Student: How can a nanobody grip a mostly helical patch where greasy side chains sit among polar ones? The target is a helix-turn-helix domain protein from Alphaproteobacteria.

Target: MSAPQIIRTPGGEELVVLPRAEYEALVDRADHQAEDADDTAIYDARKAELAAGGVVLPPEVSAAILRGESRLKAIRNWRDETQLHLNFKTGISQGYLSDLESGRRTGTPETIAKLAQALNVPVEWLS

Starting nanobody: QVQLQESGGGLVQAGGSLRLSCAASGNSYSLDVLGWYRQAPGKEREFVAAINRGGNTDYADSVKGRFTISRDNAKNTVYLQMNSLKPEDTAVYYCASAGLKYWGQGTQVTVSS

Predicted starting complex, target first:
């Protein structure tokens, strides 16, 4: 690999002369960095779908689960629901909701069904 | 058992204010959260606001900044201060307890243009 040639113009500018193949390789590397960012987002969404047990979830929900949120919390936030409003609608206390979202407790099928109905999502999104 | 009684509804001009009250009698864990739903003619009932005994509140986006919910735990009474009223706020307003277990009879709010 030889050092690049430098050409000095009458105005004092320095121009770098590269083989066309080297210039095109630099451009391709820059383009692949942008494409790699998009591929990472797709990979993260697929990883979240597998963590959710193969159920297709909205991308925002899948991403939140991948970042460590419980499925219940991710879906509740996606619906713009507070624990207070969910308590009001379902009668399930905020303390119990907090326990379910932290994993300290596992919800009964009845409780999960109430939550799915109140959040207007299929029950399998919460199981 | 538990009874919820609303008061304070009426007719008001757009831009005006009303204050609704809901007095709860009886004792139930569902009174830990009290709140308001409203229903306009031909529309589904919609959430307005809720408050717990600790004073935490939640509001529907359509009323945020205009309505304020508060409660007096000693009187077991919840209040809805409604400011900057619009014709779209016209509805029957219902007080309800957690789990929507108990409901009041409703109070009519009419906002004229």
């Amino acid at each position: 690999m030889s050092a690049p040639q430098i050409i000095r113009t009458p105005g004092g500018e320095e121009l770098v002369v590269l083989p066309r193949a080297e210039y095109e390789a630099l451009v391709d590397r820059a383009d692949h960095q942008a494409e790699d960012a998009d591929d990472t987002a797709i990979y993260d969404a697929r990883k979240a779908e597998l963590a959710a047990g193969g159920v297709v979830l909205p991308p925002e929900v899948s991403a939140a689960i991948l970042r460590g949120e419980s499925r219940l919390k991710a879906i509740r936030n996606w619906r713009d629901e507070t624990q207070l409003h969910l308590n009001f609608k379902t009668g399930i206390s905020q303390g119990y909701l907090s326990d379910l979202e932290s994993g300290r407790r596992t919800g009964t099928p009845e409780t999960i069904a109430k939550l799915a109905q109140a959040l207007n999502v299929p029950v399998e999104w919460l199981s | 058992q538990v009874q919820l009684q609303e008061s304070g509804g009426g007719l008001v001009q757009a831009g005006g204010s009303l204050r609704l009250s809901c007095a709860a009698s009886g004792n139930s864990y569902s009174l830990d959260v009290l709140g308001w739903y409203r229903q306009a003619p031909g529309k589904e009932r919609e959430f307005v606001a809720a408050i717990n005994r600790g004073g935490n509140t939640d509001y529907a986006d359509s009323v945020k900044g205009r309505f304020t919910i508060s409660r007096d735990n000693a009187k077991n009474t919840v209040y809805l201060q409604m400011n900057s009223l619009k014709p779209e706020d016209t509805a029957v307003y219902y007080c309800a307890s957690a789990g929507l277990k108990y409901w009041g009879q409703g109070t009519q709010v009419t906002v004229s243009s």

Tutor: It has to cover the greasy parts without stranding polar groups away from water. All structures and outcomes here are computed, not measured. Numbering runs sequentially along each chain, without an antibody scheme.

Student: The first candidate has V33T and A98Q. Binder V33 packs against target L84 and F88, while A98 grazes target N87, F88 and G91. Is the pair likely to harm binding?

Tutor: No, it's likely beneficial, and both are carried forward. T33 and Q98 each hydrogen-bond to target N87; T33 still touches F88, and Q98 rests against G91. Satisfying N87's amide probably helps, though the credit can't be divided.

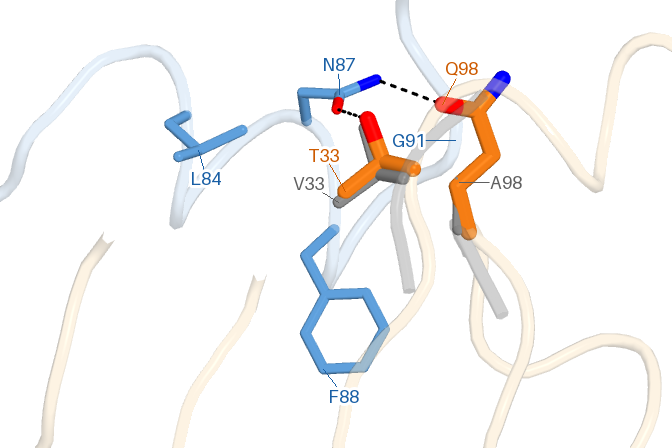
V33T and A98Q beside target L84, N87, F88 and G91, with old side chains gray, new ones orange and target residues blue. Dashes in these pictures mark polar contacts in a single prediction; only those that persist from model to model count as bonds in the text.

Student: Binder L100 lies against target F88 and K89. Does L100T weaken or strengthen binding?

Tutor: It greatly weakens predicted binding. Threonine hardly reaches either residue, and a new hydrogen bond from binder Y29 to target G91's backbone apparently can't replace that hydrophobic cover.

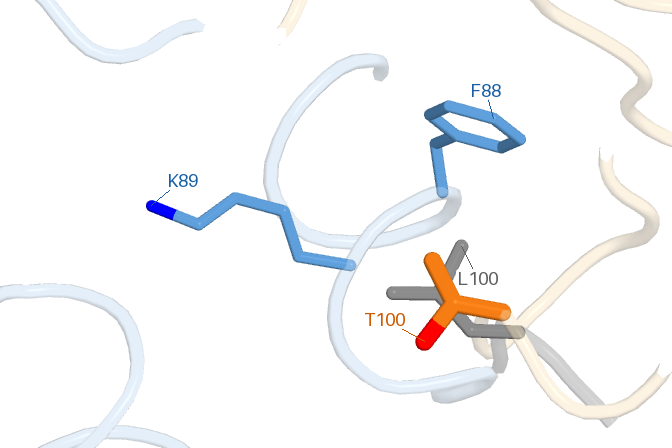
L100T near target F88 and K89.

Student: Binder L34 skims target F88, and D58 hydrogen-bonds to target T82 and touches L84. After L34Q and D58P, is binding more or less avid?

Tutor: Far less, by prediction, with no reliable pose. Proline can't make that side-chain bond and may distort the strand, but either change could be responsible.

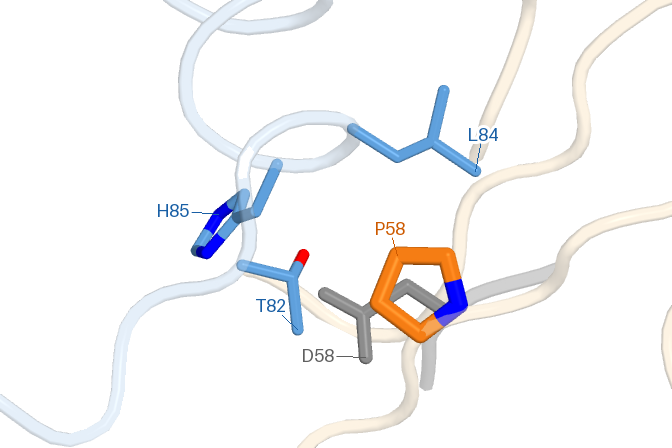
D58P near target T82, L84 and H85.

Student: Binder T57 only brushes target L84. Does T57F improve or worsen binding?

Tutor: Neither; it's predicted neutral and isn't kept. The ring is just as peripheral, so its bulk seems to go unused.

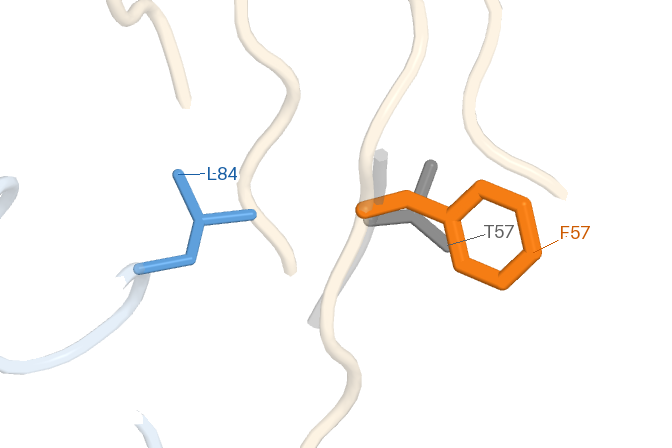
T57F near target L84.

Student: Binder Q98 bonds to target N87 and rests on G91. Is Q98D likely to be harmful?

Tutor: Yes, likely harmful. Both contacts fade, probably because aspartate is shorter and has no side-chain hydrogen to donate.

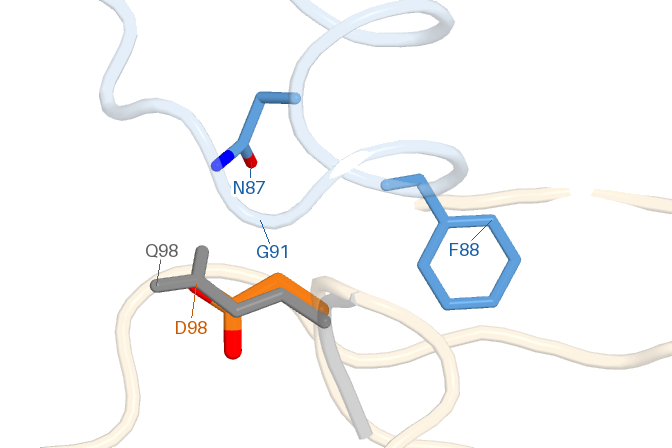
Q98D near target N87, F88 and G91.

Student: Binder T33 meets target N87 and F88, and G99 shares a backbone hydrogen bond with F88. Do T33S and G99D weaken or strengthen binding?

Tutor: They weaken it sharply in the prediction, leaving no trustworthy pose. Serine loses a methyl group and aspartate adds charge at a close backbone approach; either might matter.

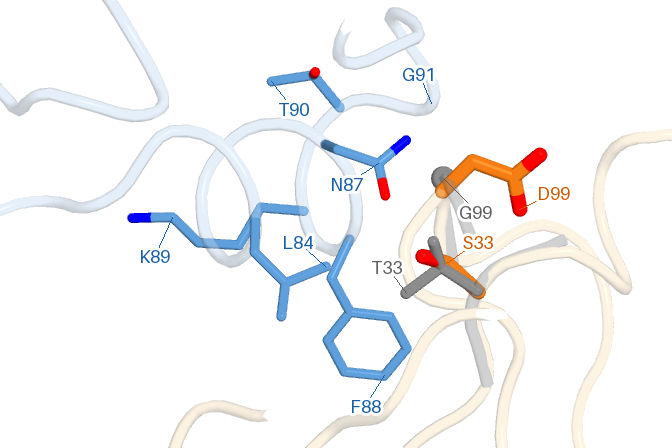
G99D and T33S laid onto the earlier pose, near target L84, N87, F88 and G91.

Student: Back to binder L100, against target F88 and K89. After L100I, is binding more or less avid?

Tutor: Less avid, the model suggests. Isoleucine touches both, and binder T33 picks up target L84, but binder Y37 loses F88. Branching nearer the backbone may disturb the fit around that ring.

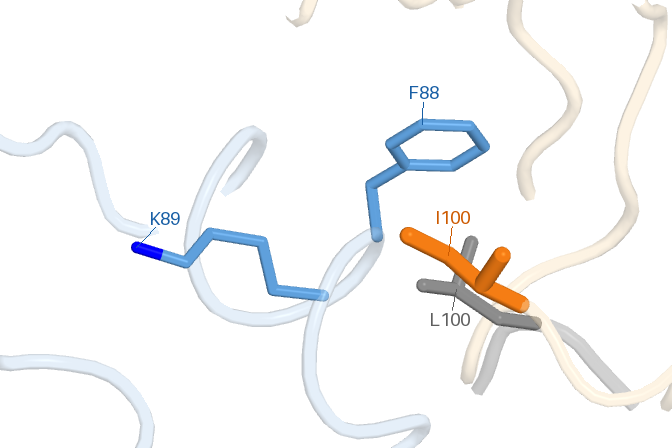
L100I near target F88 and K89.

Student: Binder G35 scarcely meets target F88, while D58 contacts target T82 and L84. Do G35P and D58E improve or worsen binding?

Tutor: They worsen predicted binding severely, and no dependable pose emerges. Proline may disrupt the strand, or glutamate may overshoot T82; this pair can't tell us which.

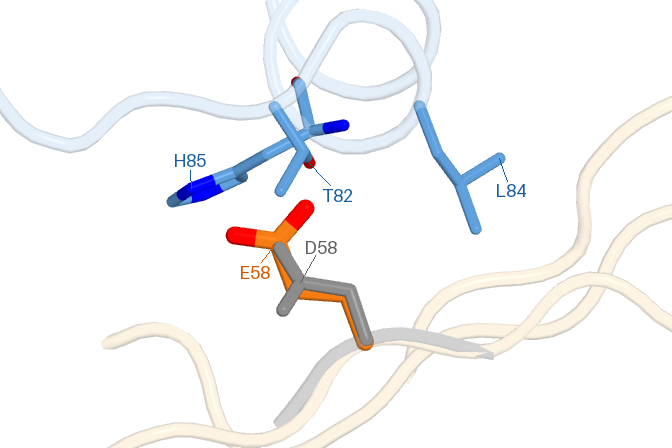
D58E laid onto the earlier pose, near target T82, L84 and H85.

Student: Binder N52 touches target L84 and hydrogen-bonds to Q94; N56 grazes L84. Are N52D and N56D likely to be harmful?

Tutor: No, likely neutral, and they aren't kept. D52 preserves both contacts, presumably accepting a hydrogen bond much as asparagine can, while D56 stays marginal.

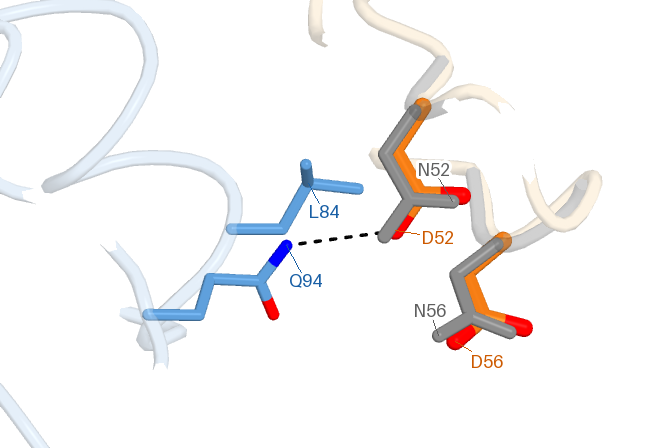
N52D and N56D near target L84 and Q94.

Student: Binder L34 and S97 both skim target F88. Do L34N and S97P weaken or strengthen binding?

Tutor: Neither; predicted binding is steady, so they're set aside. Binder Q98 gains contact with F88, but both new side chains remain on the fringe, which may explain the tolerance.

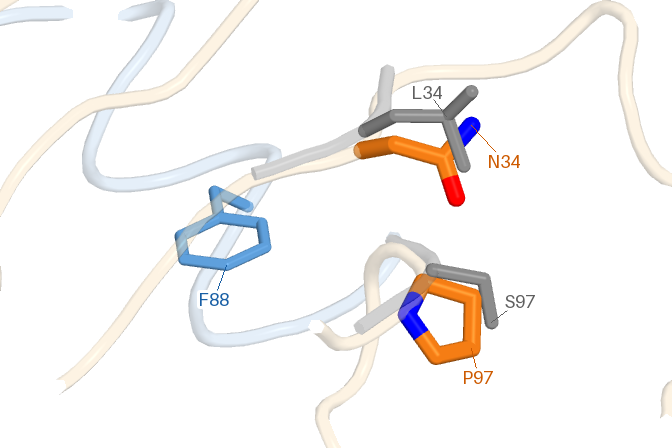
L34N and S97P near target F88.

Student: Binder G35 hardly touches target F88. After G35Y alone, is binding more or less avid?

Tutor: Far less avid, computationally, with no credible pose. Glycine probably leaves room for the target's ring, and tyrosine would occupy it.

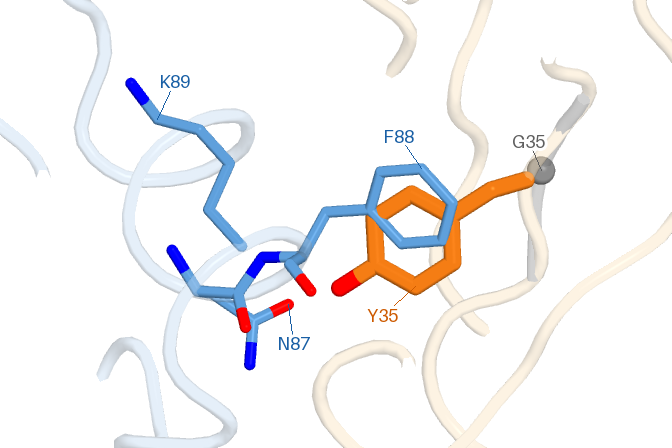
G35Y laid onto the earlier pose, near target N87, F88 and K89.

Student: Binder T33 bonds to target N87 and packs against F88. Does T33P improve or worsen binding?

Tutor: It worsens predicted binding. Proline touches target L84, N87 and F88, and binder L100 gains a backbone bond to F88. But both hydrogen bonds to N87 vanish, including Q98's, and binder N52 leaves L84. The added contacts apparently don't repay those losses.

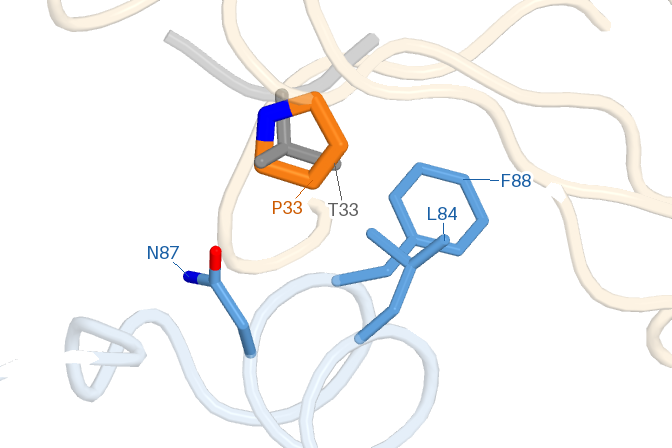
T33P near target L84, N87 and F88.

Student: Consider L34Y with D58F. Binder L34 brushes target F88, and D58 bonds to target T82 beside L84. Is this likely harmful?

Tutor: Yes, likely harmful. Y34 stays peripheral, while F58 covers target T82, L84 and H85 without a hydrogen bond. Losing that bond is a plausible cause, though the changes aren't separated.

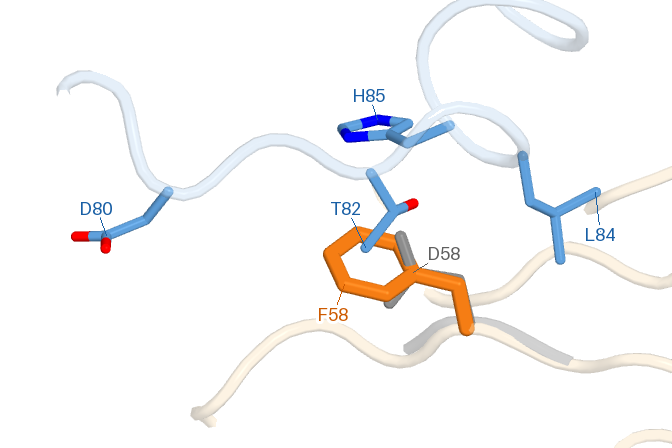
D58F near target D80, T82, L84 and H85.

Student: And D58T, replacing the same binder contacts with target T82 and L84: does it weaken or strengthen binding?

Tutor: It strengthens predicted binding and joins the best design so far. Threonine keeps the T82 bond and packs against target L84 and H85. A small, uncharged side chain with both a hydroxyl and a methyl seems to suit this mixed surface.

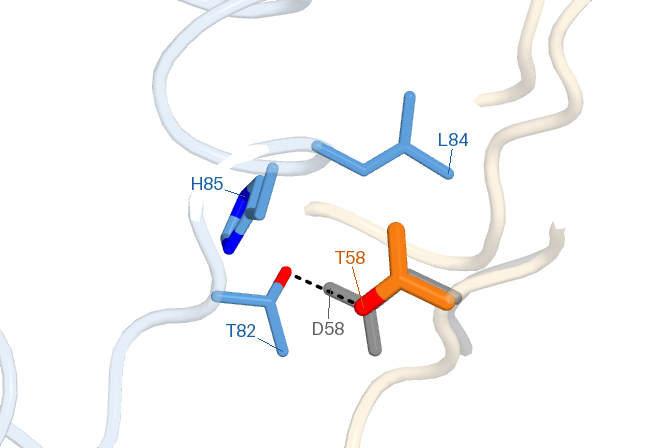
D58T near target T82, L84 and H85.

Student: Binder L34 grazes target F88, and G99 bonds to its backbone. After L34T and G99T, is binding more or less avid?

Tutor: Much less, the prediction suggests, and no convincing pose is found. Since position 34 tolerates asparagine in another pair, I suspect the loss of glycine, without proof.

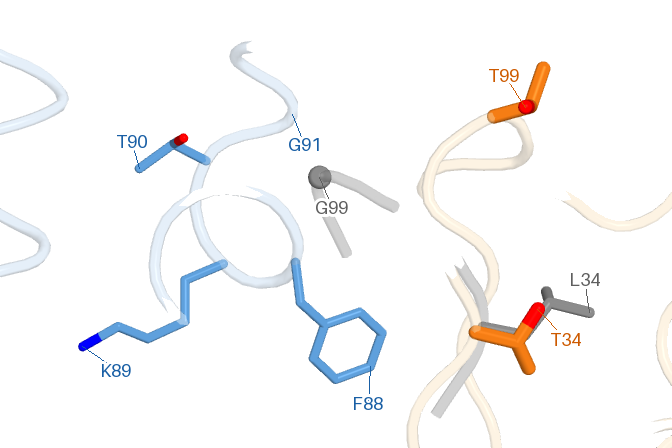
G99T and L34T laid onto the earlier pose, near target F88, K89, T90 and G91.

Student: Binder T58 contacts target T82, L84 and H85, while Q98 bonds to target N87 and G91's backbone. Do T58D and Q98P improve or worsen binding?

Tutor: They worsen predicted binding greatly. D58 holds T82 but loses H85, undoing the earlier gain. P98 forms neither of glutamine's bonds, which probably adds to the cost.

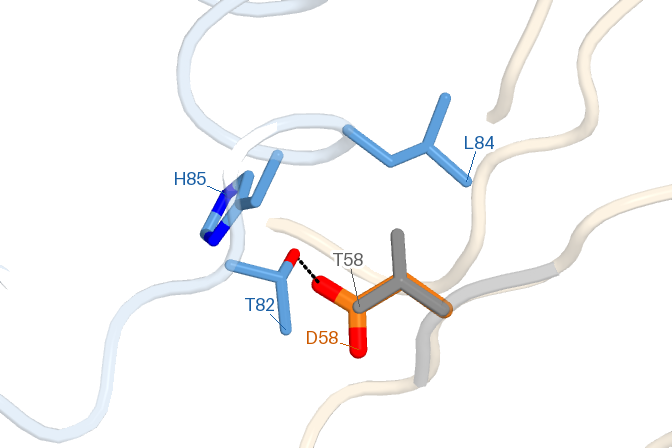
T58D near target T82, L84 and H85.

Student: Binder N56 only brushes target L84. Is N56E likely to be harmful?

Tutor: No, likely beneficial, and it enters the best design so far. Glutamate packs against L84 and hydrogen-bonds to target Q94. Reach seems to matter more than charge, since the shorter aspartate makes neither contact.

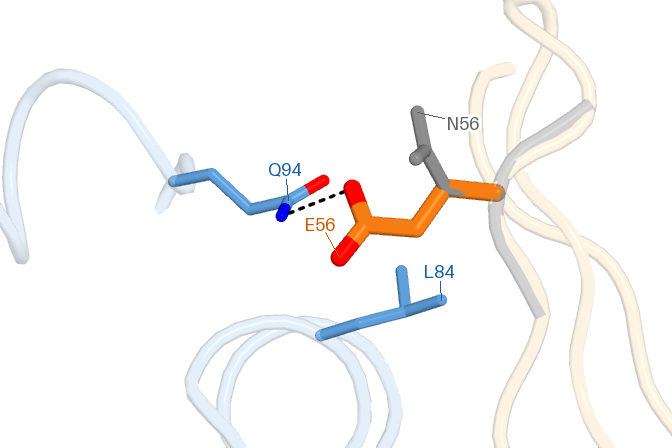
N56E near target L84 and Q94.

Student: Binder G99 has that backbone bond to target F88. Does G99L weaken or strengthen binding?

Tutor: It weakens predicted binding greatly. The bond survives, leucine touches target T90 and G91, and other contacts appear, including binder Y37's hydrogen bond to target H85, though binder A96 loses F88. The contacts don't explain so large a drop; perhaps the loop needs glycine's backbone freedom.

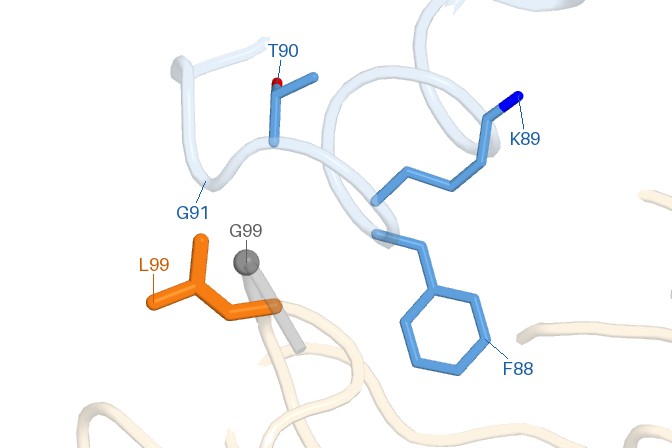
G99L near target F88, K89, T90 and G91.

Student: Binder A96 packs against target F88. After A96S, is binding more or less avid?

Tutor: Apparently neither; predicted binding looks unchanged, and alanine stays. Serine is probably small enough to preserve the same contact.

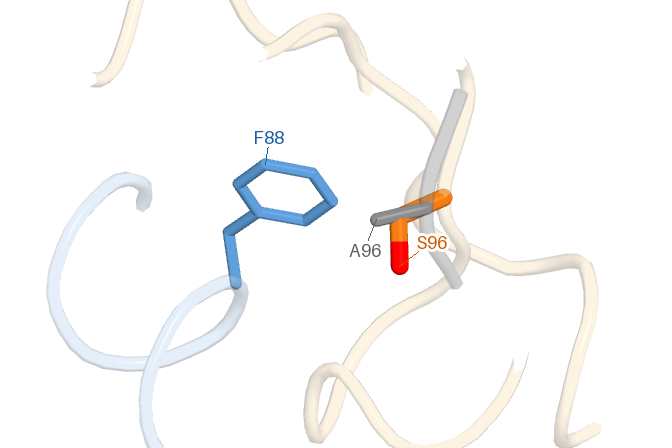
A96S near target F88.

Student: Which design comes out best overall?

Tutor: The one carrying V33T, N56E, D58T and A98Q. Its predicted binding is far better than the start's, with moderate confidence in the interface.

Final nanobody: QVQLQESGGGLVQAGGSLRLSCAASGNSYSLDTLGWYRQAPGKEREFVAAINRGGETTYADSVKGRFTISRDNAKNTVYLQMNSLKPEDTAVYYCASQGLKYWGQGTQVTVSS

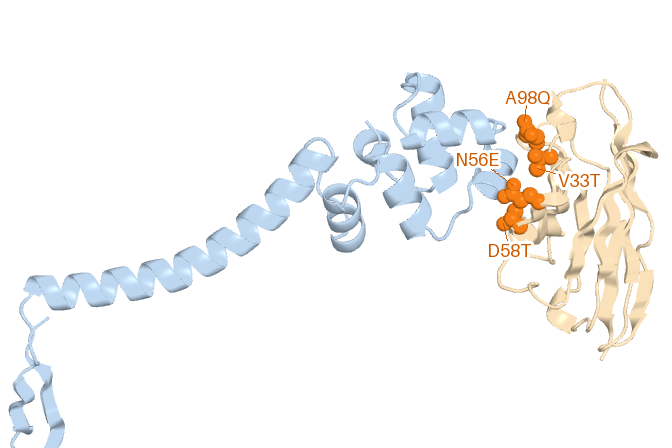
The final complex, with the target pale blue, the binder pale orange and side chains that differ from the start as orange spheres.

Student: So what does this target want from a binder?

Tutor: The predictions favor a snug pocket for target F88, lined by binder T33, Y37, F47, A50, A96 and L100, with leucine preferred at 100 and glycine kept at 35 and 99. Around it, they favor polar side chains of the right reach: binder T33 and Q98 for target N87, T58 for target T82, and N52 and E56 for target Q94, with the last three also covering target L84. Binder D61 sits near the like-charged target D80, a possible repulsion that remains untested. The predictions argue against crowding the pocket, shortening the side chain at 98, or trading the rim's hydrogen bonds for hydrophobic contact alone.